Nanobody variants against an alphaproteobacterial acyl carrier protein

Acyl carrier proteins are small helical proteins, and the site used here sets a binder two problems at once. Much of its surface is acidic, lined with Asp and Glu, which favors positive charge. Between the acids lies a greasy strip of Leu, Ile, Val, Trp and Phe, which favors nonpolar side chains and penalizes buried charge. One Arg in the patch complicates matters, because it repels the same positive groups that the acids attract.

The target is an acyl carrier protein from Alphaproteobacteria, possibly one domain of it, and the binder is a nanobody. All structures and binding effects on this page are computed, not measured; they are plausible, but they remain predictions.

Target sequence: MSTPHKRAMEAVLEAADLDIKVALEERGITDKHSEEADDTILDVAILHAWRIFVRINEAQGLTVDPGLFVDLASELAEDMAEDREQ

Starting nanobody: QVQLQESGGGLVQAGGSLRLSCAASGSHFRFQVMGWYRQAPGKQRELVAAILGRELTIYANSVKGRFTISRDNAANTVYLQMNSLKPEDTAVYYCNVGLGGRGGPSQEYWGQGTQVTVSS

Predicted structure:
Amino acid sequence: MSTPHKRAMEAVLEAADLDIKVALEERGITDKHSEEADDTILDVAILHAWRIFVRINEAQGLTVDPGLFVDLASELAEDMAEDREQ
Amino acid sequence: QVQLQESGGGLVQAGGSLRLSCAASGSHFRFQVMGWYRQAPGKQRELVAAILGRELTIYANSVKGRFTISRDNAANTVYLQMNSLKPEDTAVYYCNVGLGGRGGPSQEYWGQGTQVTVSS
């Protein structure tokens, strides 16, 4: 695993902590080690990552590039899925 | 193993609508990133729309408000509803599905796509 990807994911997860807890409750997920829990955490994390991506680009006067974000999010999701299967 | 089957393209007049479908098959459907891309002659392939996880939808600026991506997990299918079509939407449209486990197609795997032609 690349250290930059892990640090980025940890920061997003920390920022999304409350929303993750709410989403798990709404989906009725009590086993936080389940595949359903991992999918839920990823759903919330990706949303927060998108919000951060937009904010940073807008603050710098840049046009938001959706294709770039999708490429980055795909790499993050692959990293999370591979770690889970270990 | 994941297999993708794209359909729904065709010839349509400007202002019309089309609905593209991409059927994904596999023993466990867990795709976290699903998207539609398009490539017009002489242009680079570009993202049109993506759905990430269950809720996040992202659109290219040129299609916001006109196109809607959705998924039907029971049918293992992702859709692109295209309304208010314009001639500049003419392109070959490709589906790509990403991960929710191992075995998704590589980023360089692109099928034949489905042709969308919008006449004025």
């Amino acid at each position: 695993m690349s250290t930059p990807h892990k640090r980025a994911m940890e920061a997003v997860l920390e920022a999304a902590d409350l929303d993750i807890k709410v989403a798990l409750e709404e989906r009725g997920i009590t086993d936080k080690h389940s595949e359903e829990a991992d999918d839920t955490i990823l759903d919330v994390a990706i949303l927060h990552a998108w919000r951060i991506f937009v904010r940073i680009n807008e603050a710098q006067g840049l046009t938001v590039d959706p294709g770039l974000f999708v490429d980055l999010a795909s790499e993050l999701a692959e990293d999370m899925a591979e770690d889970r299967e270990q | 193993q994941v297999q993708l089957q794209e359909s729904g393209g065709g010839l349509v007049q400007a202002g019309g609508s089309l609905r593209l479908s991409c059927a994904a098959s596999g023993s466990h459907f867990r795709f976290q990133v699903m998207g539609w891309y398009r490539q017009a002659p002489g242009k680079q392939r570009e993202l049109v729309a993506a759905i990430l996880g269950r809720e996040l939808t992202i659109y290219a600026n040129s299609v916001k408000g006109r196109f809607t991506i959705s998924r039907d997990n029971a049918a293992n299918t992702v859709y692109l509803q295209m309304n208010s079509l314009k001639p500049e939407d003419t392109a070959v449209y490709y589906c790509n599905v990403g991960l929710g486990g191992r075995g998704g197609p590589s980023q360089e795997y692109w099928g034949q796509g489905t042709q969308v032609t919008v006449s004025s």

Residues are numbered sequentially along each chain. In the starting model, the binder's Arg30 in CDR1 forms salt bridges with the target's Glu35 and Asp39. From CDR2, Leu52, Leu56 and Ile58 cover the greasy strip, while Arg54 pairs with Asp43 despite sitting close to the target's Arg27. CDR3 makes few steady contacts. Each variant below is compared with the working design, the best one so far.

Here R30N, G53N and L56I are examined together. Arg30 holds Glu35 and Asp39, Gly53 only grazes Asp43, and Leu56 lies against the target's Ile46, Leu47 and Trp50. Binding to the target is predicted to be greatly diminished, so the working design stays as it was. The model finds no placement it trusts for this variant, so there are no new contacts to explain the drop, and the three substitutions cannot be told apart.

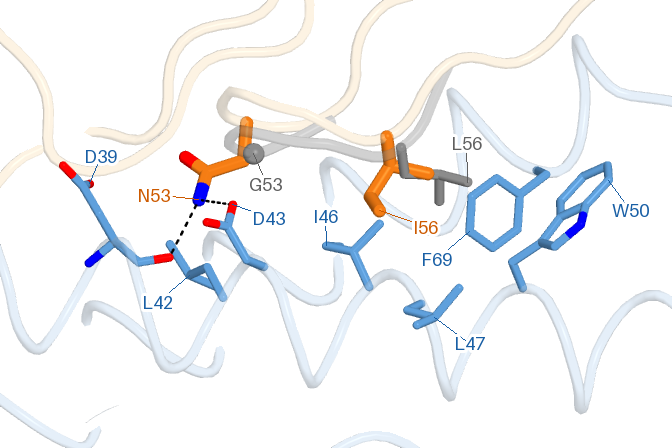
Close-up of L56I and G53N, with the old side chains in gray, the new ones in orange and target residues, including Leu42, Asp43, Ile46 and Trp50, in blue. Dashes in these pictures mark polar contacts in a single prediction; the text follows the consensus of the predictions, so the two can differ.

The next variant carries G104W alone. Gly104, in CDR3, has no steady contact with the target. Within the binder, this change is not predicted to alter affinity noticeably, and it is not kept. Trp104 does lie against the target's Ala77, and the binder's Leu52 picks up Val70. A large aromatic ring resting on one small alanine probably gains little.

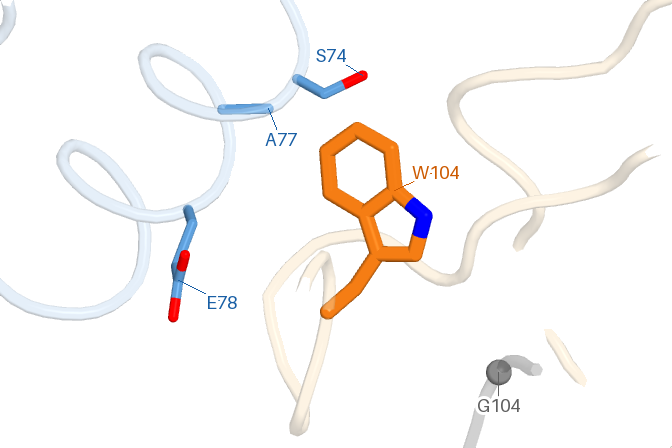
Close-up of G104W, with the old binder laid onto the new pose, near the target's Ser74, Ala77 and Glu78.

R30I and S106L come next. Arg30 has its salt bridges to Glu35 and Asp39; Ser106, in CDR3, touches nothing steadily. For this variant, we'd expect binding to be far weaker than the working design's, which stays unchanged. Again the model settles on no reliable arrangement, so the contacts offer no reason, and neither substitution can be singled out.

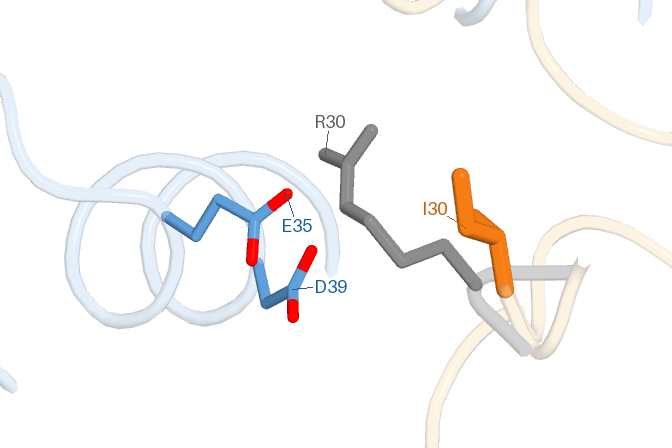
Close-up of R30I near the target's Glu35 and Asp39.

Let's talk about G53L with G101P. Both glycines make only marginal contact, Gly53 with Asp43 and Gly101 with the target's Ala81. The pair is predicted to hurt binding badly, and the working design is kept. No trustworthy placement emerges here either. Proline restricts the backbone, so G101P may stiffen a loop that needs its freedom, but the bulkier Leu53 could equally be to blame.

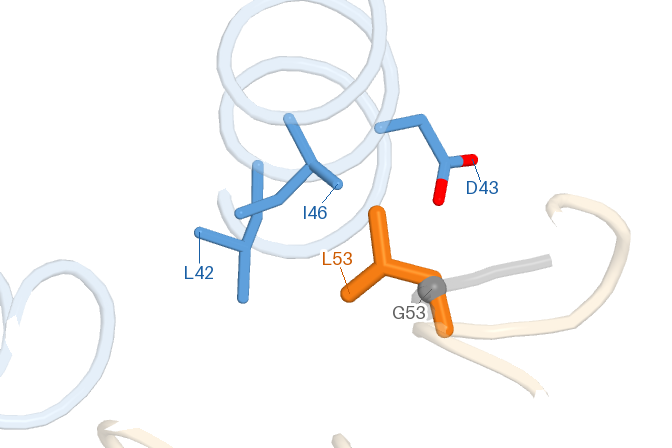
Close-up of G53L near the target's Leu42, Asp43 and Ile46.

The next variant combines R30I, R54S and I58V. Arg30 pairs with Glu35 and Asp39. Arg54 pairs with Asp43, packs against it and Arg27, and hydrogen-bonds to Asp43 through its backbone. Ile58 covers Trp50, Pro66 and Phe69. For binding to the target, the trio is predicted to be roughly neutral, and it is not carried forward. Ile30 loses steady contact, and Val58 gives up Phe69. Ser54 keeps the backbone hydrogen bond to Asp43 and adds one from its side chain, which may partly offset the lost charge pairs. Leu52 gains Val70, while Leu56 loses Ile46.

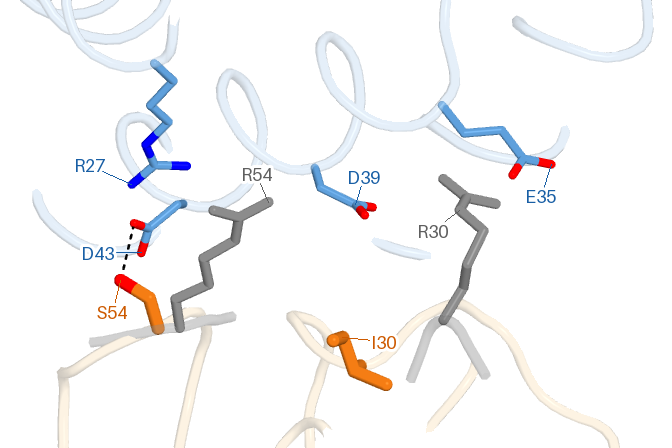
Close-up of R54S and R30I near the target's Arg27, Glu35, Asp39 and Asp43.

Here I58V returns, now joined by S106L. Ile58 covers Trp50, Pro66 and Phe69, and Ser106 has no steady partner. Binding to the target is predicted to be enhanced, and both substitutions enter the working design. The binder shifts on the surface. Val58 keeps Trp50 and Pro66, Leu56 takes up Phe69, Leu52 reaches Val70, and Leu106 packs against Ser74. The side chain of Arg102 also hydrogen-bonds to the backbone of His33. More nonpolar contact is a likely reason, though the pair must share the credit.

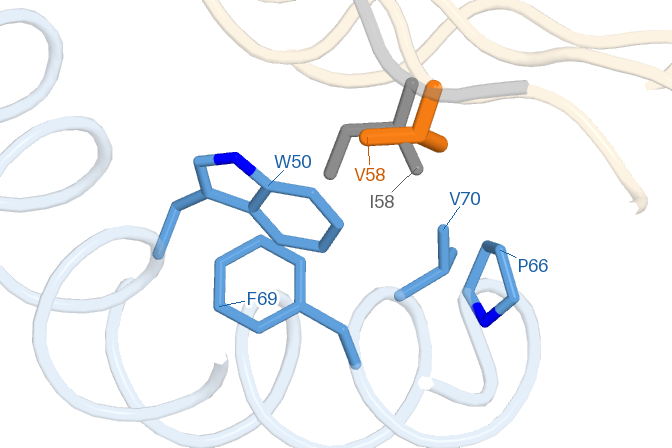
Close-up of I58V near the target's Trp50, Pro66, Phe69 and Val70.

G100V is tried alone. Gly100, in CDR3, has no side chain to offer and no steady contact. Within the binder, this change is predicted to increase affinity for the target, and Val100 is kept. It packs against Ala77. In exchange, the backbone hydrogen bond from Gly103 to Glu85 and the contact between Leu106 and Ser74 are lost. A modest nonpolar side chain beside a small alanine seems to be worth more than those two contacts.

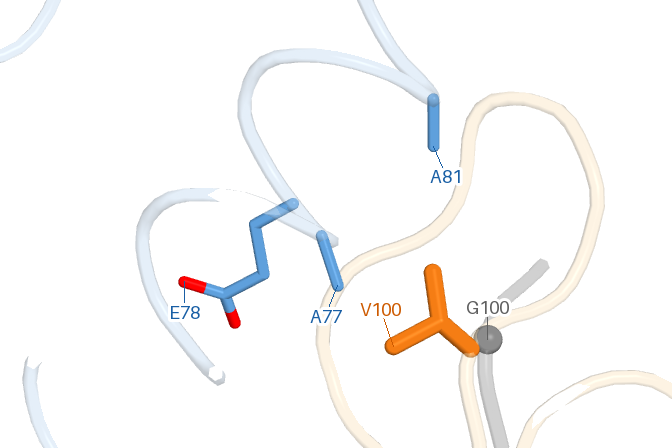
Close-up of G100V near the target's Ala77, Glu78 and Ala81.

Now V33I and G98R are made together. Val33, in CDR1, only brushes Val70, and Gly98, at the start of CDR3, makes no steady contact. For this variant, we'd expect binding to be stronger than the working design's, and both substitutions are carried forward. Ile33 packs against Ser74, and Leu106 regains that same residue. Arg98 forms a salt bridge with Asp71 and a hydrogen bond to Ser74. Opposite charges meeting at Asp71 probably help, but the share due to each substitution is unknown.

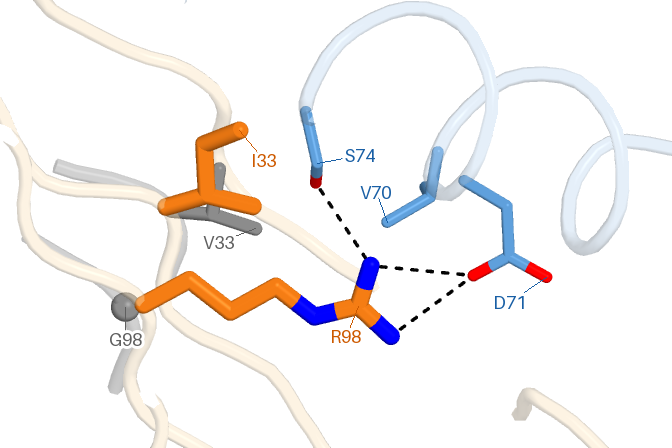
Close-up of V33I and G98R near the target's Val70, Asp71 and Ser74.

Let's talk about R30I by itself. In the current model Arg30 packs against Glu35 and Asp39 and keeps a salt bridge only to Asp39. Losing it is predicted to make little difference to binding, and Arg30 stays for now. Ile30 finds no steady contact. Gln32 moves onto the target's Leu42, while Phe31 lets go of Leu42 and Ile46. The salt bridge apparently adds little on balance.

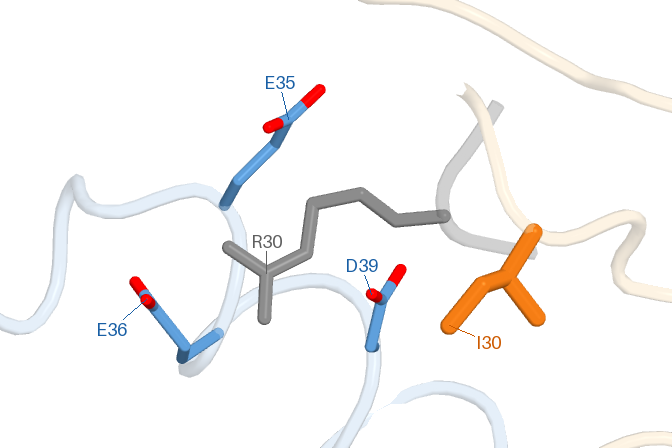
Close-up of R30I near the target's Glu35, Glu36 and Asp39.

The next variant joins F31N, R54W and G103Y. Phe31 packs on Leu42 and Ile46. Arg54 lies against Arg27, with a backbone hydrogen bond to Asp43, and Gly103 shares a backbone-to-backbone hydrogen bond with Ala81. For binding to the target, the set is predicted to be about neutral, and it is dropped. Asn31 turns to Asp39, Trp54 packs on Arg27 and Asp43, and Tyr103 packs on Arg84 and Glu85. Val100 also reaches Leu42. The new aromatic contacts may compensate for the loss of Phe31.

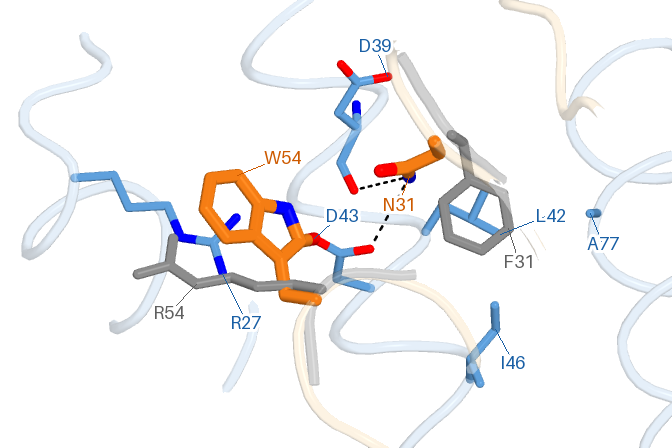
Close-up of F31N and R54W near the target's Arg27, Asp39, Leu42, Asp43, Ile46 and Ala77.

Here R30Y and G53Y are examined. Arg30 has its salt bridge to Asp39, and Gly53 just grazes Asp43. Binding to the target is predicted to be diminished, and neither tyrosine is kept. Tyr30 finds no steady contact. Tyr53 packs on Leu42 and Ile46, the very residues that Phe31 now loses. One aromatic ring seems to have replaced another, with little net gain in nonpolar contact.

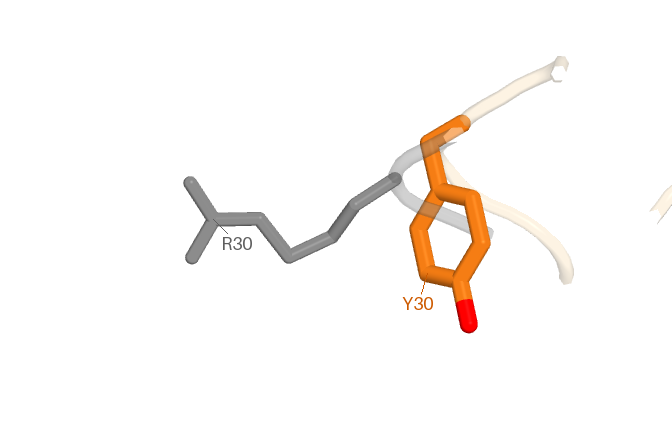
Close-up of R30Y, with the old binder laid onto the new pose; no target residue is close enough to be drawn.

Y59L, R98K and R102W follow. Tyr59 barely meets Pro66. Arg98 holds Asp71 and Ser74. Arg102 has a salt bridge to Asp38 and side-chain hydrogen bonds to the backbone of His33 and Ser34, though it sits near the target's Arg84. Within the binder, these changes are not predicted to shift affinity much, and they are left out. Lys98 keeps only packing on Ser74. Trp102 spreads over Asp38, Leu42, Met80, Ala81 and Arg84 and hydrogen-bonds to Asp39. That broad aromatic contact may make up for the lost charge pairs.

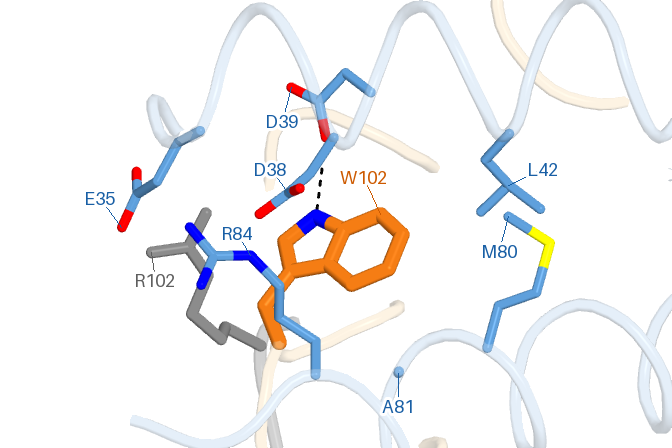
Close-up of R102W near the target's Asp38, Asp39, Leu42, Met80, Ala81 and Arg84, with Glu35 also drawn.

The next variant pairs L52Y with G53N. Leu52 packs on Ile46, Phe69 and Val70, while Gly53 only skims Asp43. We'd expect binding to be weaker than the working design's, which is retained. Tyr52 and Asn53 both hydrogen-bond to Asp43, and Tyr52 also packs on Leu42, Asp43 and Ile46. But Tyr52 no longer covers Phe69 or Val70, and Arg54 moves away from Arg27. The added polar contacts probably fail to repay the lost greasy ones.

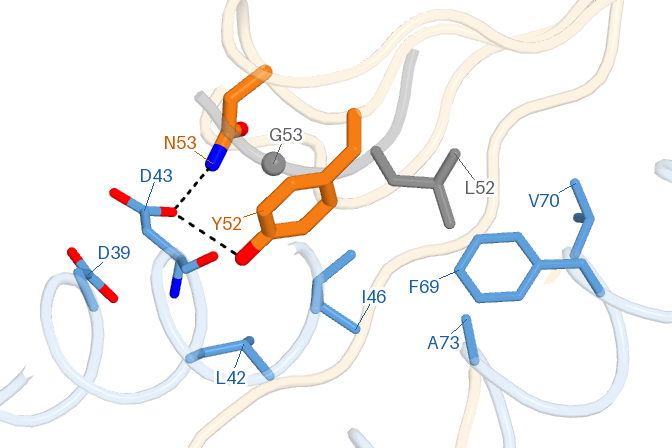
Close-up of L52Y and G53N near the target's Leu42, Asp43, Ile46, Phe69 and Val70, with Asp39 and Ala73 also drawn.

Let's talk about R30I, Q32R and G101S. Arg30 has its salt bridge to Asp39, Gln32 has no steady contact, and Gly101 barely meets Ala81. Together they are predicted to help binding, and all three join the working design. Ile30 now packs on Glu35, Asp38 and Leu42, His28 gains a hydrogen bond to Glu35, and Ile33 reaches Val70. Neither Arg32 nor Ser101 gains a steady contact. Arg32 may still help by bringing positive charge near an acidic surface, but the gain cannot be assigned to any one substitution.

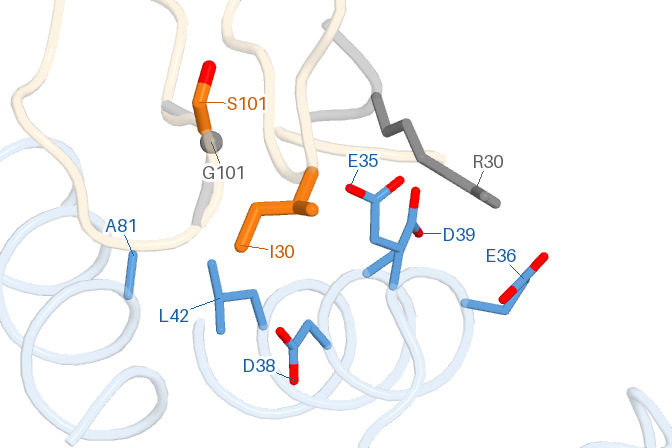
Close-up of R30I and G101S near the target's Glu35, Glu36, Asp38, Asp39, Leu42 and Ala81.

I33R, V58I and V100L are made together. Ile33 packs on Val70 and Ser74, Val58 on Trp50 and Pro66, and Val100 on Ala77 and Glu78. For binding to the target, the set is predicted to be strongly detrimental, and it is rejected. Ile58 adds Phe69 and Val70, and Leu100 adds Ala81, yet Arg33 hardly meets Ser74 and His28 loses Glu35. Placing a charge where Ile33 had met nonpolar Val70 is a likely cost, although the three are not separated.

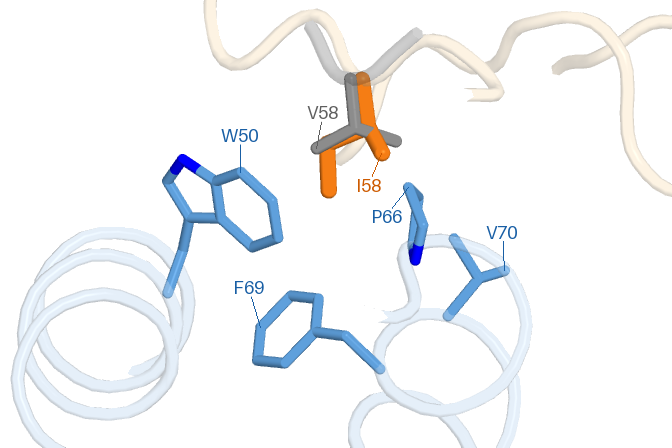
Close-up of V58I near the target's Trp50, Pro66, Phe69 and Val70.

Here R54Y and S101D are examined. Arg54 now has a salt bridge to Asp39, packing on Arg27 and Asp43, and its backbone hydrogen bond to Asp43. Ser101 only grazes Ala81. Binding to the target is predicted to be diminished, so both are discarded. Tyr54 retains only the backbone hydrogen bond, and Asp101 still just grazes Ala81. Adding a negative charge beside an acidic surface may be part of the cost.

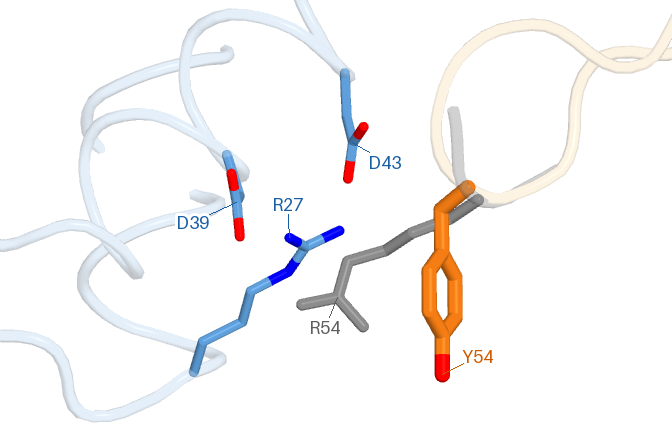
Close-up of R54Y near the target's Arg27, Asp39 and Asp43.

I30F and R102T come next. Ile30 packs on Glu35, Asp38 and Leu42. Arg102 has a salt bridge to Asp38, packs on Glu35 and hydrogen-bonds to the backbone of His33. Within the binder, the pair is predicted to decrease affinity for the target, and it is not kept. Phe30 packs on Asp38, Leu42 and Ala81, and Thr102 packs only on Glu85. Leu56 gains Ile46 and Phe69. Small, uncharged Thr102 cannot replace the salt bridge, which may explain the loss.

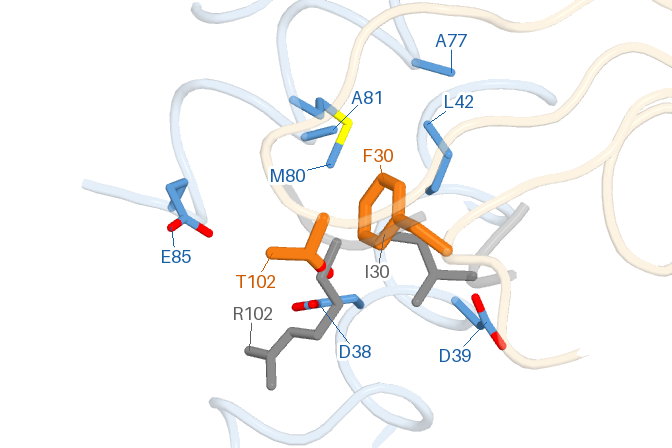
Close-up of I30F and R102T near the target's Asp38, Asp39, Leu42, Ala77, Met80, Ala81 and Glu85.

V100L, G104E and P105L form another set in CDR3. Val100 packs on Ala77 and Glu78, Gly104 brushes Ala81 and Glu82, and Pro105 brushes Glu78. We'd expect binding to be on par with the working design's, which is left unchanged. Leu100 keeps only Ala77, Glu104 has no steady contact, and Leu105 packs on Glu78 as Leu106 leaves it. Leu56 gains Phe69. These small gains and losses probably cancel.

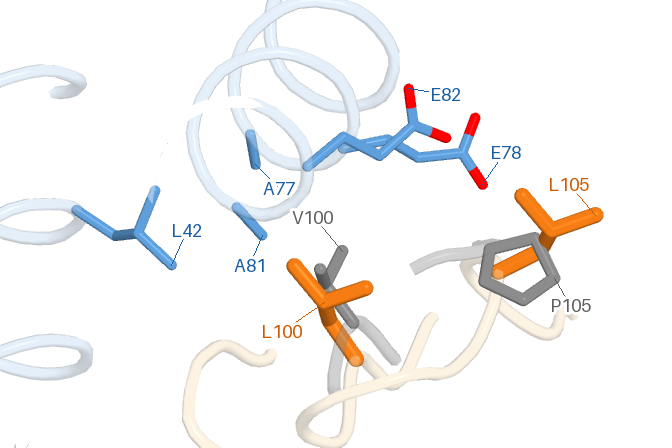
Close-up of V100L and P105L near the target's Leu42, Ala77, Glu78, Ala81 and Glu82.

The best design overall is therefore the one that took in R30I, Q32R and G101S on top of V33I, I58V, G98R, G100V and S106L. It is predicted to bind far better than the starting nanobody, with a confidently modelled interface.

Final nanobody: QVQLQESGGGLVQAGGSLRLSCAASGSHFIFRIMGWYRQAPGKQRELVAAILGRELTVYANSVKGRFTISRDNAANTVYLQMNSLKPEDTAVYYCNVRLVSRGGPLQEYWGQGTQVTVSS

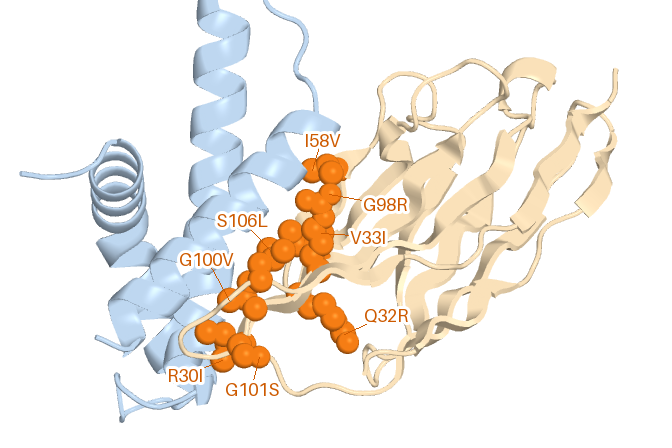
The whole final complex, with the target in pale blue, the binder in pale orange and the side chains that differ from the start as orange spheres.

What the predictions favor at this site is a nonpolar core with positive charge placed around it. Phe31, Ile33, Leu52, Leu56 and Val58 carry the core, meeting Leu42, Ile46, Trp50, Pro66, Phe69 and Val70 between them. Leucine suits position 52 better than tyrosine did alongside G53N, and position 33 looks like a poor place for a charge. Valine at 58 appears in the improved designs, though never tested alone. Valine at 100 has the clearest support, since it helped by itself; leucine there brought no gain in either set that included it.

Around that core, Arg98 facing Asp71 and Arg102 facing Asp38 are sensible charge pairs, though lysine at 98 and tryptophan at 102 were tolerated together. Position 30 does not need its arginine, and isoleucine serves there in the final design. Arg54 is useful but seems replaceable, as serine and tryptophan were each tolerated in combination. Leu106 belongs to the best design, yet the same substitution failed alongside R30I in the starting nanobody, so its value seems to depend on its surroundings.

The predictions advise caution with any side chain at Gly53, since every variant that added one fared worse, though always in company. Proline or aspartate at 101 also looks risky, with the same doubt. Extra bulk at 104 gained nothing. Filling a gap helps only when the new side chain finds a suitable partner and its neighbors keep theirs.